# Covering a Helix and Its Neighbouring Loops: An Antibody Fv on a YCII-Related Domain

## The surface under the binder

The surface covered here is a shallow, mixed one. A helix supplies acidic, polar and aromatic side chains, a second stretch of helix adds basic ones, and beside them lie proline-rich loops and the edge of a strand. The target is a bacterial YCII-related domain-containing protein, and the sequence shown may be only one domain of it. The binder is an antibody Fv, made of a heavy-chain domain (VH) and a light-chain domain (VL). All structures and binding outcomes described below were computed, and none was measured in a laboratory.

Target sequence: MPKFVTIGYGDQEGYDRTPAAIRNAAHAHDAKLRKDGVLMGVAGKPIQVRNHEAARVETTPGPFMRSPLPVAGFAIIEAADMAEAIAMVSQTPCAVAHGVVEVWPLEQP

Starting binder: VH: QVQLQQPGAELVKPGASVKLSCKASGYTFTLWSIHWVKQRPGRGLEWIGRISGNSGVTKYNEKFKSKATLTVDKPSSTAYMQLSSLTSEDSAVYYCARIDRFFDGYTQYWGQGTTLTVSS VL: QAVVTQESALTTSPGETVTLTCRSSTGAITDDDEVNWVQEKPDHLFTGLIGGVSNRAPGVPARFSGSLIGDKAALTITGAQTEDEAIYFCALFIDQPWVFGGGTKLTVL

A model of the two together, with the target as the first chain:
Amino acid sequence: MPKFVTIGYGDQEGYDRTPAAIRNAAHAHDAKLRKDGVLMGVAGKPIQVRNHEAARVETTPGPFMRSPLPVAGFAIIEAADMAEAIAMVSQTPCAVAHGVVEVWPLEQP
Amino acid sequence: QVQLQQPGAELVKPGASVKLSCKASGYTFTLWSIHWVKQRPGRGLEWIGRISGNSGVTKYNEKFKSKATLTVDKPSSTAYMQLSSLTSEDSAVYYCARIDRFFDGYTQYWGQGTTLTVSS
Amino acid sequence: QAVVTQESALTTSPGETVTLTCRSSTGAITDDDEVNWVQEKPDHLFTGLIGGVSNRAPGVPARFSGSLIGDKAALTITGAQTEDEAIYFCALFIDQPWVFGGGTKLTVL
């Protein structure tokens, strides 16, 4: 079954502005995905790594990409196609709580 | 481990201003808001306001709008609260805290508090 | 102007079950409300116990539980211990983002 990597962007402010019923439904949706074995988690602190031409490992704190909202979490989901993947993530906290979810197909080489 | 580090004490004169700091570590500062809480003996806890670590957007208790100004410095993961026109009524312990639910996070983290004394 | 009311003081003995309550002047507290319980010990040591009515924070002893009893939120300590002697605050997300109760001084002995 096709796999998709999801990247959630959001913050506490967006969550706090969202009506409680909508927030609670999103938590229940995530709880169901977790119970079904979906690999998902909250984003930790990123580190950028460079080792150009295998010469020296260099690190820089922080994310490489820039966005108005920080990365909040990740998941790996299984869906028949992109339409099903979108339906699955459209009910997650980042999607409903003034955030954004990116859905990336995990393609086989 | 999540930590919110505050100076232990500040002594200031009436009429002055003070800027209290709250240095966050052990978590992604920009995901969360920082709250400020005032405690005086026998008066319980009073919520002052909150500030987004990401956007710097604030929300204040109306009681404190003219007293407190909240700011953040993202590079240092530090939140600040400036208190202006200090009087003896401002003598209290001031806490910074991360108390909101976010996703499945229910854990609250509190600083140890800064004891502010306003005295001649 | 929401008011959050707690018992001013309660006394219990080691091994007993004690229940602290938290009431809102704006109406019944429900599963949709955000209710936090925090413990204050000497030297201004605050520990978050419960979030979202009933969710125990990691590392908090299992004897602490949060619930709804009638129109109120409740913190129950099952098998109280002497180190549980502390002040317990509840906080509600109502008109202003958070409103604290006056705190309950729990004496154990």

Residues are numbered sequentially along each chain as shown, not by an antibody scheme.

In the starting model, VH did most of the work. Phe102 in CDR-H3 lay against the target's Gly10, Asp11, Gln12 and Tyr15. Asn54 in CDR-H2 hydrogen-bonded to the target's Asp11 and to the backbone of Pro68. Leu31 in CDR-H1 rested on Pro70 and Ala72, and VH Asp104 formed a salt bridge with the target's Arg34. VL added polar contacts at the edge, through Asp32 to Asn24 and Glu34 to Arg23. Each design below carried two swaps and was compared with the running best, which at first was this starting binder.

## CDR-H3 over the helix, and the VL edge

The first design changed two charged residues of CDR-H3: VH arginine 101 to tyrosine and VH aspartate 104 to tyrosine. Arg101 had packed against the target's His27, and Asp104 had held the salt bridge with Arg34. Binding to the target was predicted to be diminished by the pair, and the starting binder remained the running best. In the model, Tyr101 moved its contacts to the target's Tyr15, including a hydrogen bond from its own backbone, while Tyr104 hydrogen-bonded to Asp30 and packed on Asp30, Arg34 and Val42. A likely reason is that uncharged tyrosines could not replace the charge pairing with Arg34, although the new packing offset some of that loss.

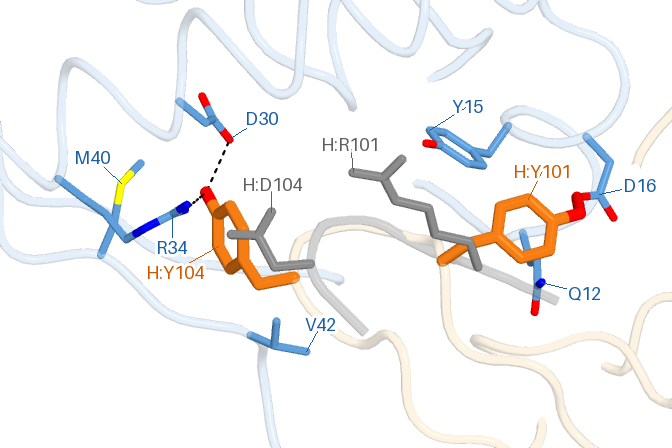
VH arginine 101 to tyrosine and aspartate 104 to tyrosine, with the old side chains in gray, the new ones in orange and target residues including Tyr15, Asp30, Arg34 and Val42 in blue. These views use one predicted model apiece and draw its polar contacts as dashes; a bond that most other predictions lack is treated as absent in the text.

The next design paired VH phenylalanine 102 to tyrosine with VL glutamate 34 to proline. Phe102 was the ring lying across Gly10, Asp11, Gln12 and Tyr15 of the target, and Glu34 made the salt bridge with Arg23. Scored against the target, this design was predicted to be far worse than the running best, which did not change. The model found no dependable placement for the altered binder, so no new contacts can be read from it. Proline carries no charge to pair with Arg23, which may have contributed, but the effects of the two swaps cannot be separated.

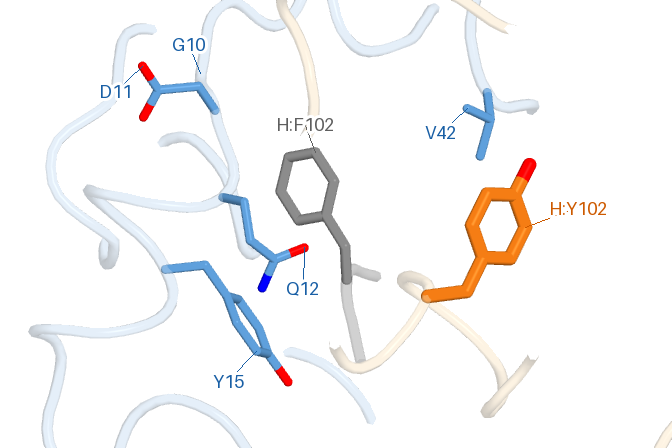
VH phenylalanine 102 to tyrosine, near the target's Gly10, Asp11, Gln12 and Tyr15.

## CDR-H1 beside the proline loops, and the CDR-H3 tip

Attention then moved to VH threonine 28 to tyrosine, in CDR-H1, together with VH arginine 50 to asparagine, in CDR-H2. Thr28 had only grazed the target's Ala43, Gly44 and Lys45, and Arg50 had made slight contact with Asp16. With both swaps in place, predicted binding rose, and this design became the running best. Tyr28 now packed on Gly44, Lys45, Pro46 and Pro70, while Asn50 touched Asp16 as lightly as arginine had. Leu31 gave up its packing on Pro70. The larger aromatic side chain at position 28 probably helped by covering more of the loop surface, though the pair was not tested apart.

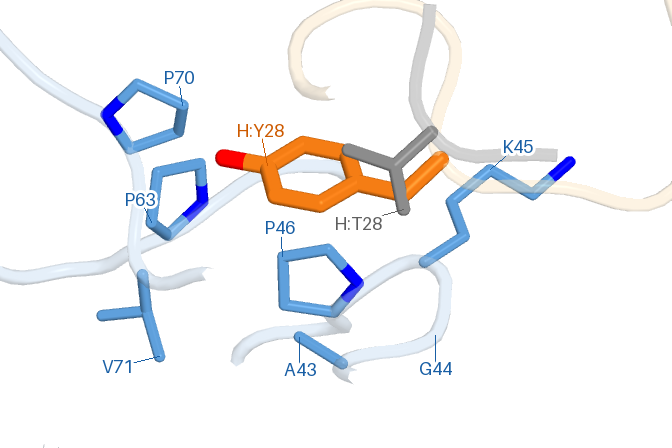
VH threonine 28 to tyrosine, beside the target's Gly44, Lys45, Pro46 and Pro70.

On that background, VH isoleucine 99 became methionine and VH phenylalanine 102 became isoleucine, both in CDR-H3. Ile99 had made only light contact with the target's Gln12, and Phe102 still lay across Gly10, Asp11, Gln12 and Tyr15. Swap in this pair, the prediction ran, and the binder would end up binding much like the running best, so the earlier design was kept. Met99 made no steady contact, and Ile102 packed on Gln12 alone. Nearby, VH Arg101 lost its salt bridge with Asp16, and VH Asp100 came close to that same acidic residue. The contacts do not explain why so much rearrangement left the prediction level.

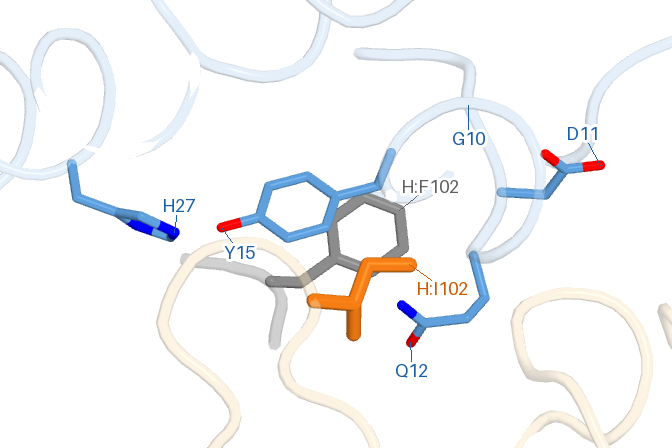
VH phenylalanine 102 to isoleucine, near the target's Gln12 and Tyr15.

VH tyrosine 27 to glutamate and VH arginine 101 to phenylalanine came next. Tyr27 had brushed the target's Lys45. Arg101 had packed on Tyr15, bonded to it through its backbone and paired with Asp16, despite lying near the like-charged Arg23. The binder with these swaps was expected to bind the target far less avidly than the running best, which stayed in place. Its modelled position was too uncertain for contacts to be assigned. Phenylalanine cannot supply the positive charge that had faced Asp16, a plausible part of the loss, but the glutamate may also have mattered.

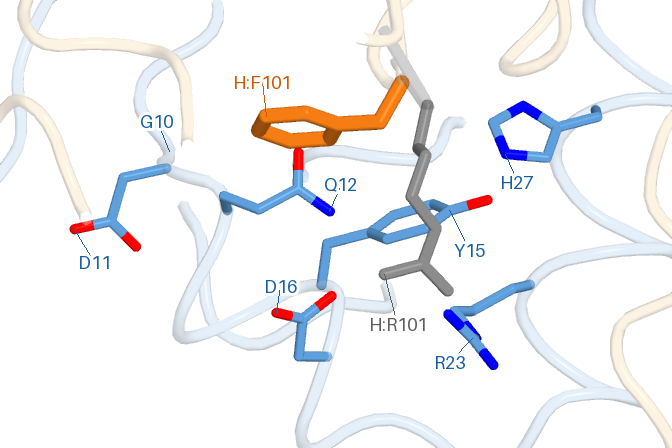
VH arginine 101 to phenylalanine, near the target's Tyr15, Asp16, Arg23 and His27.

The following design combined VH tyrosine 28 to leucine with VH phenylalanine 102 to serine. Tyr28 was the ring packed on Gly44, Lys45, Pro46 and Pro70, and Phe102 was the one over the helix. Given both swaps, the binder would likely bind the target much worse, and the running best was unchanged. Leu28 kept only glancing contacts around the same loops, and Ser102 only faint ones with Gln12, Tyr15 and His27. The likely reason is size: both replacements were smaller than the rings they succeeded and covered less of the target.

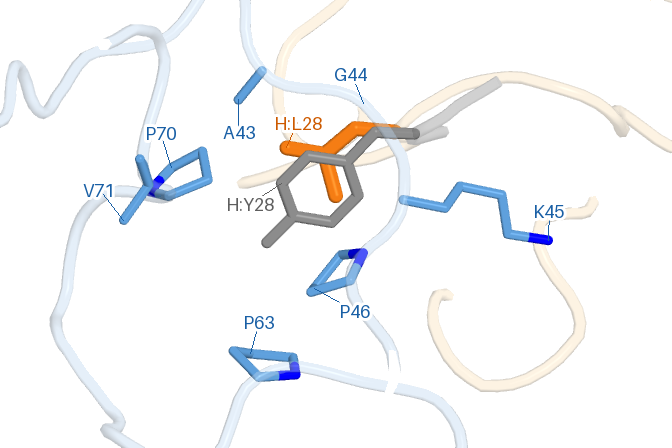
VH tyrosine 28 to leucine, beside the target's Gly44, Lys45, Pro46 and Pro70.

## CDR-H2 and the far side of CDR-H3

VH serine 52 to arginine, in CDR-H2, was joined by VH aspartate 100 to asparagine, in CDR-H3. Ser52 had packed against the target's Glu13, and Asp100 had lightly touched Gln12. Binding to the target was predicted to be strongly diminished by the pair, so neither swap was carried forward. The model gave no trustworthy arrangement of the interface. Arginine's charge should in principle suit Glu13, so the contacts leave this result unexplained.

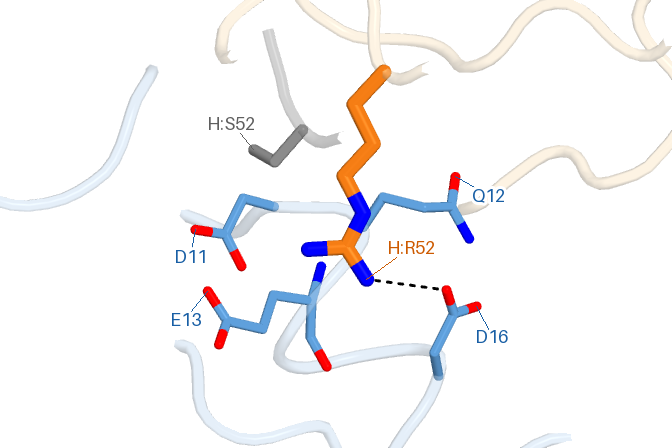
VH serine 52 to arginine, near the target's Gln12, Glu13 and Asp16.

Two neighbours in CDR-H3 were then altered: VH phenylalanine 103 to leucine and VH aspartate 104 to phenylalanine. Phe103 had packed on the target's Val42 and Ala72, and Asp104 had hydrogen-bonded to His27 and paired with Arg34. Against the target, the design was predicted to be about equal to the running best, which was retained. Leu103 kept its packing on Val42 and bonded to His27 through its backbone, while Phe104 packed on Asp30, Arg34, Met40 and Val42. The added nonpolar packing may have made up for the lost salt bridge.

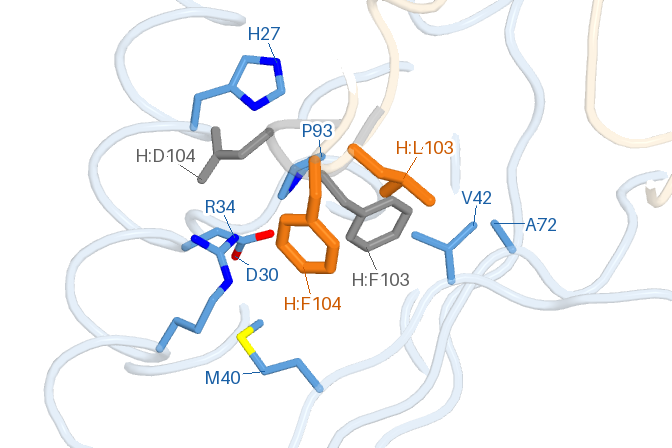
VH phenylalanine 103 to leucine and aspartate 104 to phenylalanine, near the target's His27, Arg34, Met40 and Val42.

A further design brought together VH asparagine 54 to isoleucine and VH aspartate 104 to histidine. Asn54 had hydrogen-bonded to Asp11 and to the backbone of Pro68, while packing on Asp11 and Pro70. Asp104 again held His27 and Arg34. With these swaps in place, predicted binding fell steeply, and the running best stood. No reliable pose emerged. Isoleucine's side chain cannot form hydrogen bonds, so the loss of those made by Asn54 is a reasonable suspect, though not an isolated one.

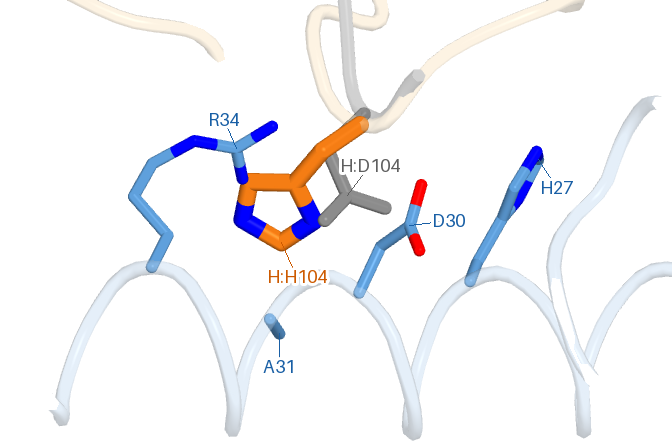
VH aspartate 104 to histidine, near the target's His27, Asp30 and Arg34.

VH aspartate 104 was altered once more, to tyrosine, along with VH tyrosine 106 to histidine. Asp104 had the same two partners as before, and Tyr106 had only skimmed His27. Swap in both, and the binder was predicted to end up roughly level with the running best, so neither was adopted. Tyr104 packed on Arg34 and Val42, His106 found no lasting contact, and Phe103 gained packing on Cys94. As with phenylalanine at this position, packing by an aromatic ring may have compensated for the missing charge.

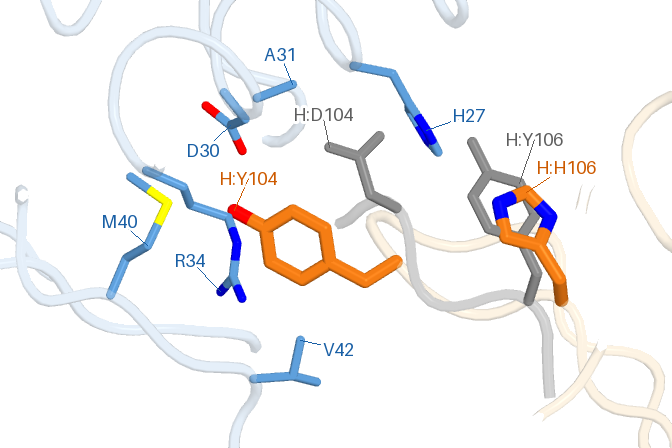
VH aspartate 104 to tyrosine and tyrosine 106 to histidine, near the target's His27, Arg34 and Val42.

## CDR-H1 and CDR-H3 where they meet the helix

VH tryptophan 32 to tyrosine, in CDR-H1, was tested with VH aspartate 100 to glycine, in CDR-H3. Trp32 had packed on the target's Gln12, which Asp100 had touched only lightly. The binder with these swaps was predicted to bind the target more avidly than the running best, and it took over that place. The direct contacts barely account for the gain: Tyr32 lightly touched Gln12 and Val42, and Gly100 only Gln12. Elsewhere, Tyr28 added packing on Ala43, Leu31 regained Pro70, and the backbone hydrogen bond of Arg101 moved from Tyr15 to Gln12 as its salt bridge with Asp16 disappeared. Removing a negative charge near the acidic Asp16 may have helped. Asparagine had removed it too, but only alongside Arg52, so this remains tentative.

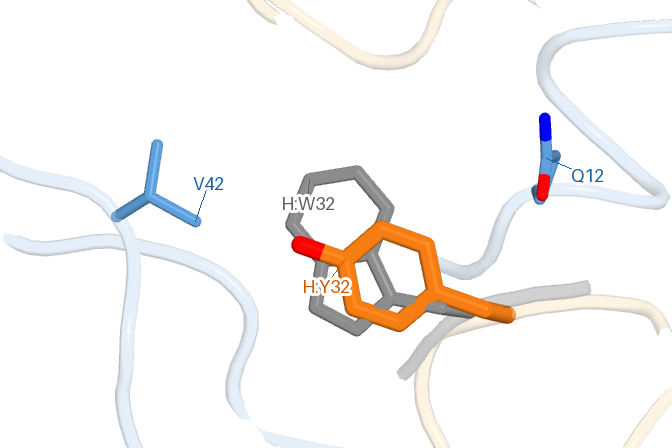
VH tryptophan 32 to tyrosine, near the target's Gln12 and Val42.

Next came VH phenylalanine 102 to tryptophan with VH phenylalanine 103 to leucine. Phe102 now packed on Asp11, Gln12 and Tyr15, and Phe103 on Ala72, Pro93 and Cys94, with a backbone hydrogen bond to His27. Given this pair, the binder would likely bind the target better, and it became the new running best. Trp102 packed on Gly10, Asp11, Gln12 and Tyr15, while Leu103 packed on Val42, Ala72 and Pro93. Tryptophan's larger aromatic surface probably contributed, though the design does not isolate it from the leucine.

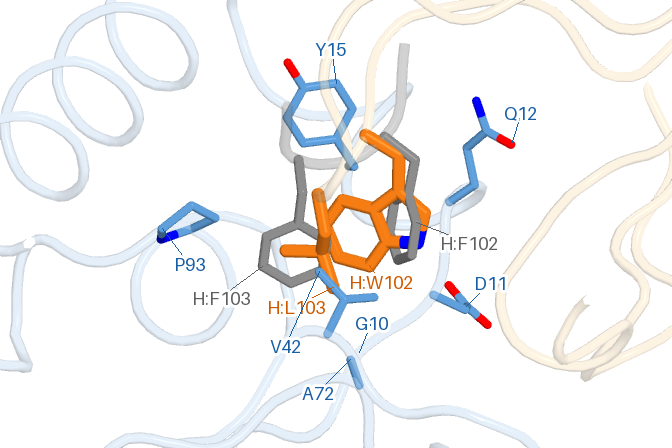
VH phenylalanine 102 to tryptophan and phenylalanine 103 to leucine, near the target's Gln12, Tyr15, Val42 and Ala72.

## The VL edge and the centre of CDR-H3

In VL, phenylalanine 93 became valine and glutamine 96 became asparagine, both in CDR-L3. Phe93 had packed on the target's Asp16, and Gln96 on Arg17. Binding was predicted to be essentially unaffected by the pair, and the running best was kept. Val93 lost steady contact, and Asn96 only grazed Asp16. These shorter side chains reached less of the target, yet the predicted cost was negligible, perhaps because the contacts at this edge were modest from the start.

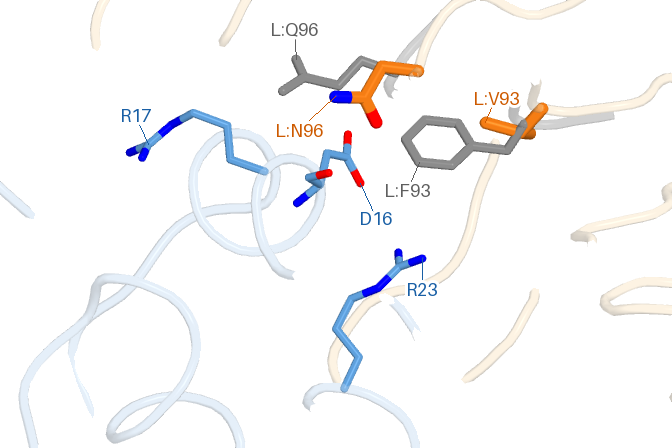
VL phenylalanine 93 to valine and glutamine 96 to asparagine, near the target's Asp16, Arg17 and Arg23.

VH threonine 30 to histidine and VH tryptophan 102 to histidine followed. Thr30 had packed on Pro70, and Trp102 across Gly10, Asp11, Gln12 and Tyr15. Scored against the target, the design was likely far worse than the running best, which held its place. His30 still packed on Pro70. His102 kept Asp11, Gln12 and Tyr15 and hydrogen-bonded to the backbone of Gln12, and VL Glu34 regained its salt bridge with Arg23. Even so, histidine is smaller and more polar than tryptophan, which may explain part of the predicted loss.

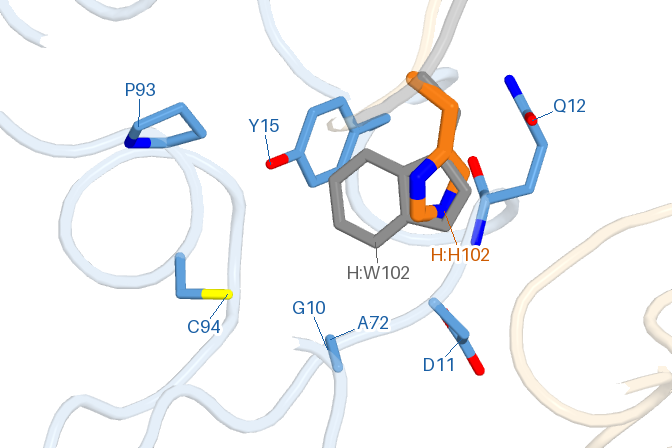
VH tryptophan 102 to histidine, near the target's Gly10, Asp11, Gln12 and Tyr15.

Another design paired VH arginine 101 to glycine with VH tryptophan 102 to phenylalanine. Arg101 had packed on Tyr15 and His27 and hydrogen-bonded to His27, beside Trp102 on the helix. With both swaps in place, predicted binding fell, and the running best was not replaced. Gly101 only skimmed Gln12, Tyr15 and Asp16. Phe102 packed on Asp11, Gln12, Tyr15 and Ala72, with a backbone hydrogen bond to His27, and VH Tyr106 gained contacts with Asn24 and His27. Glycine has no side chain to replace arginine's contacts, a likely part of the loss.

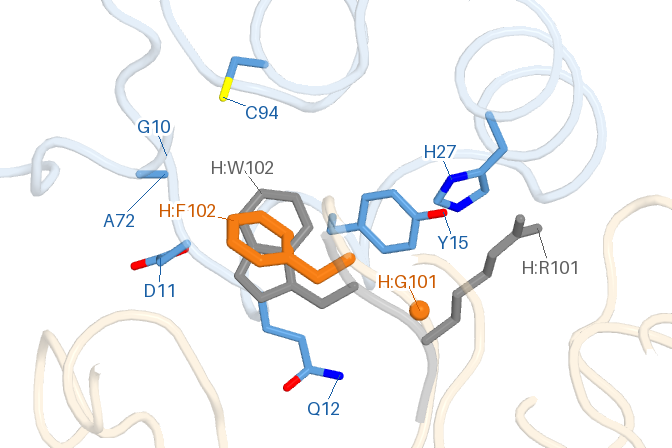
VH arginine 101 to glycine and tryptophan 102 to phenylalanine, near the target's Gln12, Tyr15, His27 and Ala72.

That was the last design, so the overall best was the one carrying tryptophan 102 and leucine 103. It differed from the starting binder at six VH positions (Tyr28, Tyr32, Asn50, Gly100, Trp102 and Leu103) and was predicted to bind far better than that binder.

Final binder: VH: QVQLQQPGAELVKPGASVKLSCKASGYYFTLYSIHWVKQRPGRGLEWIGNISGNSGVTKYNEKFKSKATLTVDKPSSTAYMQLSSLTSEDSAVYYCARIGRWLDGYTQYWGQGTTLTVSS VL: QAVVTQESALTTSPGETVTLTCRSSTGAITDDDEVNWVQEKPDHLFTGLIGGVSNRAPGVPARFSGSLIGDKAALTITGAQTEDEAIYFCALFIDQPWVFGGGTKLTVL

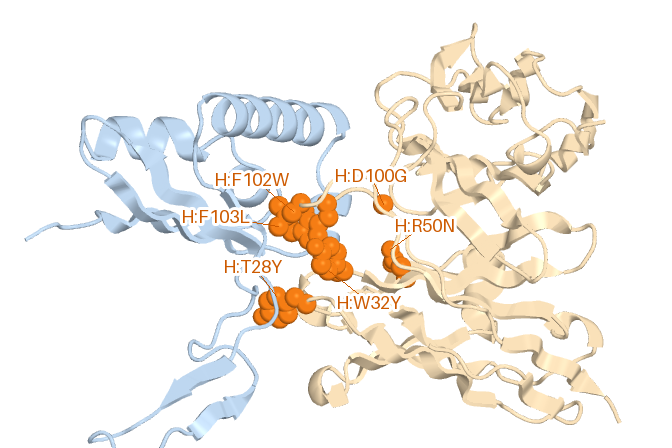
The whole final complex, with the target in pale blue, the binder in pale orange and the side chains that differ from the start as orange spheres.

## What this target wants from a binder

The predictions favor a large, nonpolar aromatic side chain at VH 102, over Gly10, Asp11, Gln12 and Tyr15 of the target. Tryptophan was in the best design, while the designs with tyrosine, serine or histidine there were predicted to be far worse. Isoleucine held level with phenylalanine, so an aromatic ring was not strictly required, and every one of these swaps had a partner.

At VH 28, the predictions favor tyrosine, which spreads over the loop from Ala43 to Pro46 and onto Pro70. Threonine and leucine reached less of it. At VH 101, arginine is best kept: the designs replacing it with tyrosine, phenylalanine or glycine were all predicted to be worse, though never by that change alone. Asn54, with its hydrogen bonds to Asp11 and the Pro68 backbone, also looks worth keeping, on the evidence of one paired design.

Other positions allow more freedom. Leucine served at VH 103, against Val42, Ala72 and Pro93. At VH 104, the salt bridge with Arg34 appeared replaceable by an aromatic ring in two designs that stayed level, although tyrosine there accompanied a predicted loss when Arg101 was also changed. At VH 100, glycine was part of a predicted gain, and avoiding a negative charge near Asp16 is a reasonable but unproven guide. The CDR-L3 contacts with Asp16 and Arg17 could be trimmed together at little predicted cost.

What the predictions advise against is shrinking the side chains at VH 28 and 102, making VH 102 more polar, or giving up Arg101. The arginine tried at VH 52 also fared badly, but with asparagine 100 beside it, so the small serine there is simply the safer choice.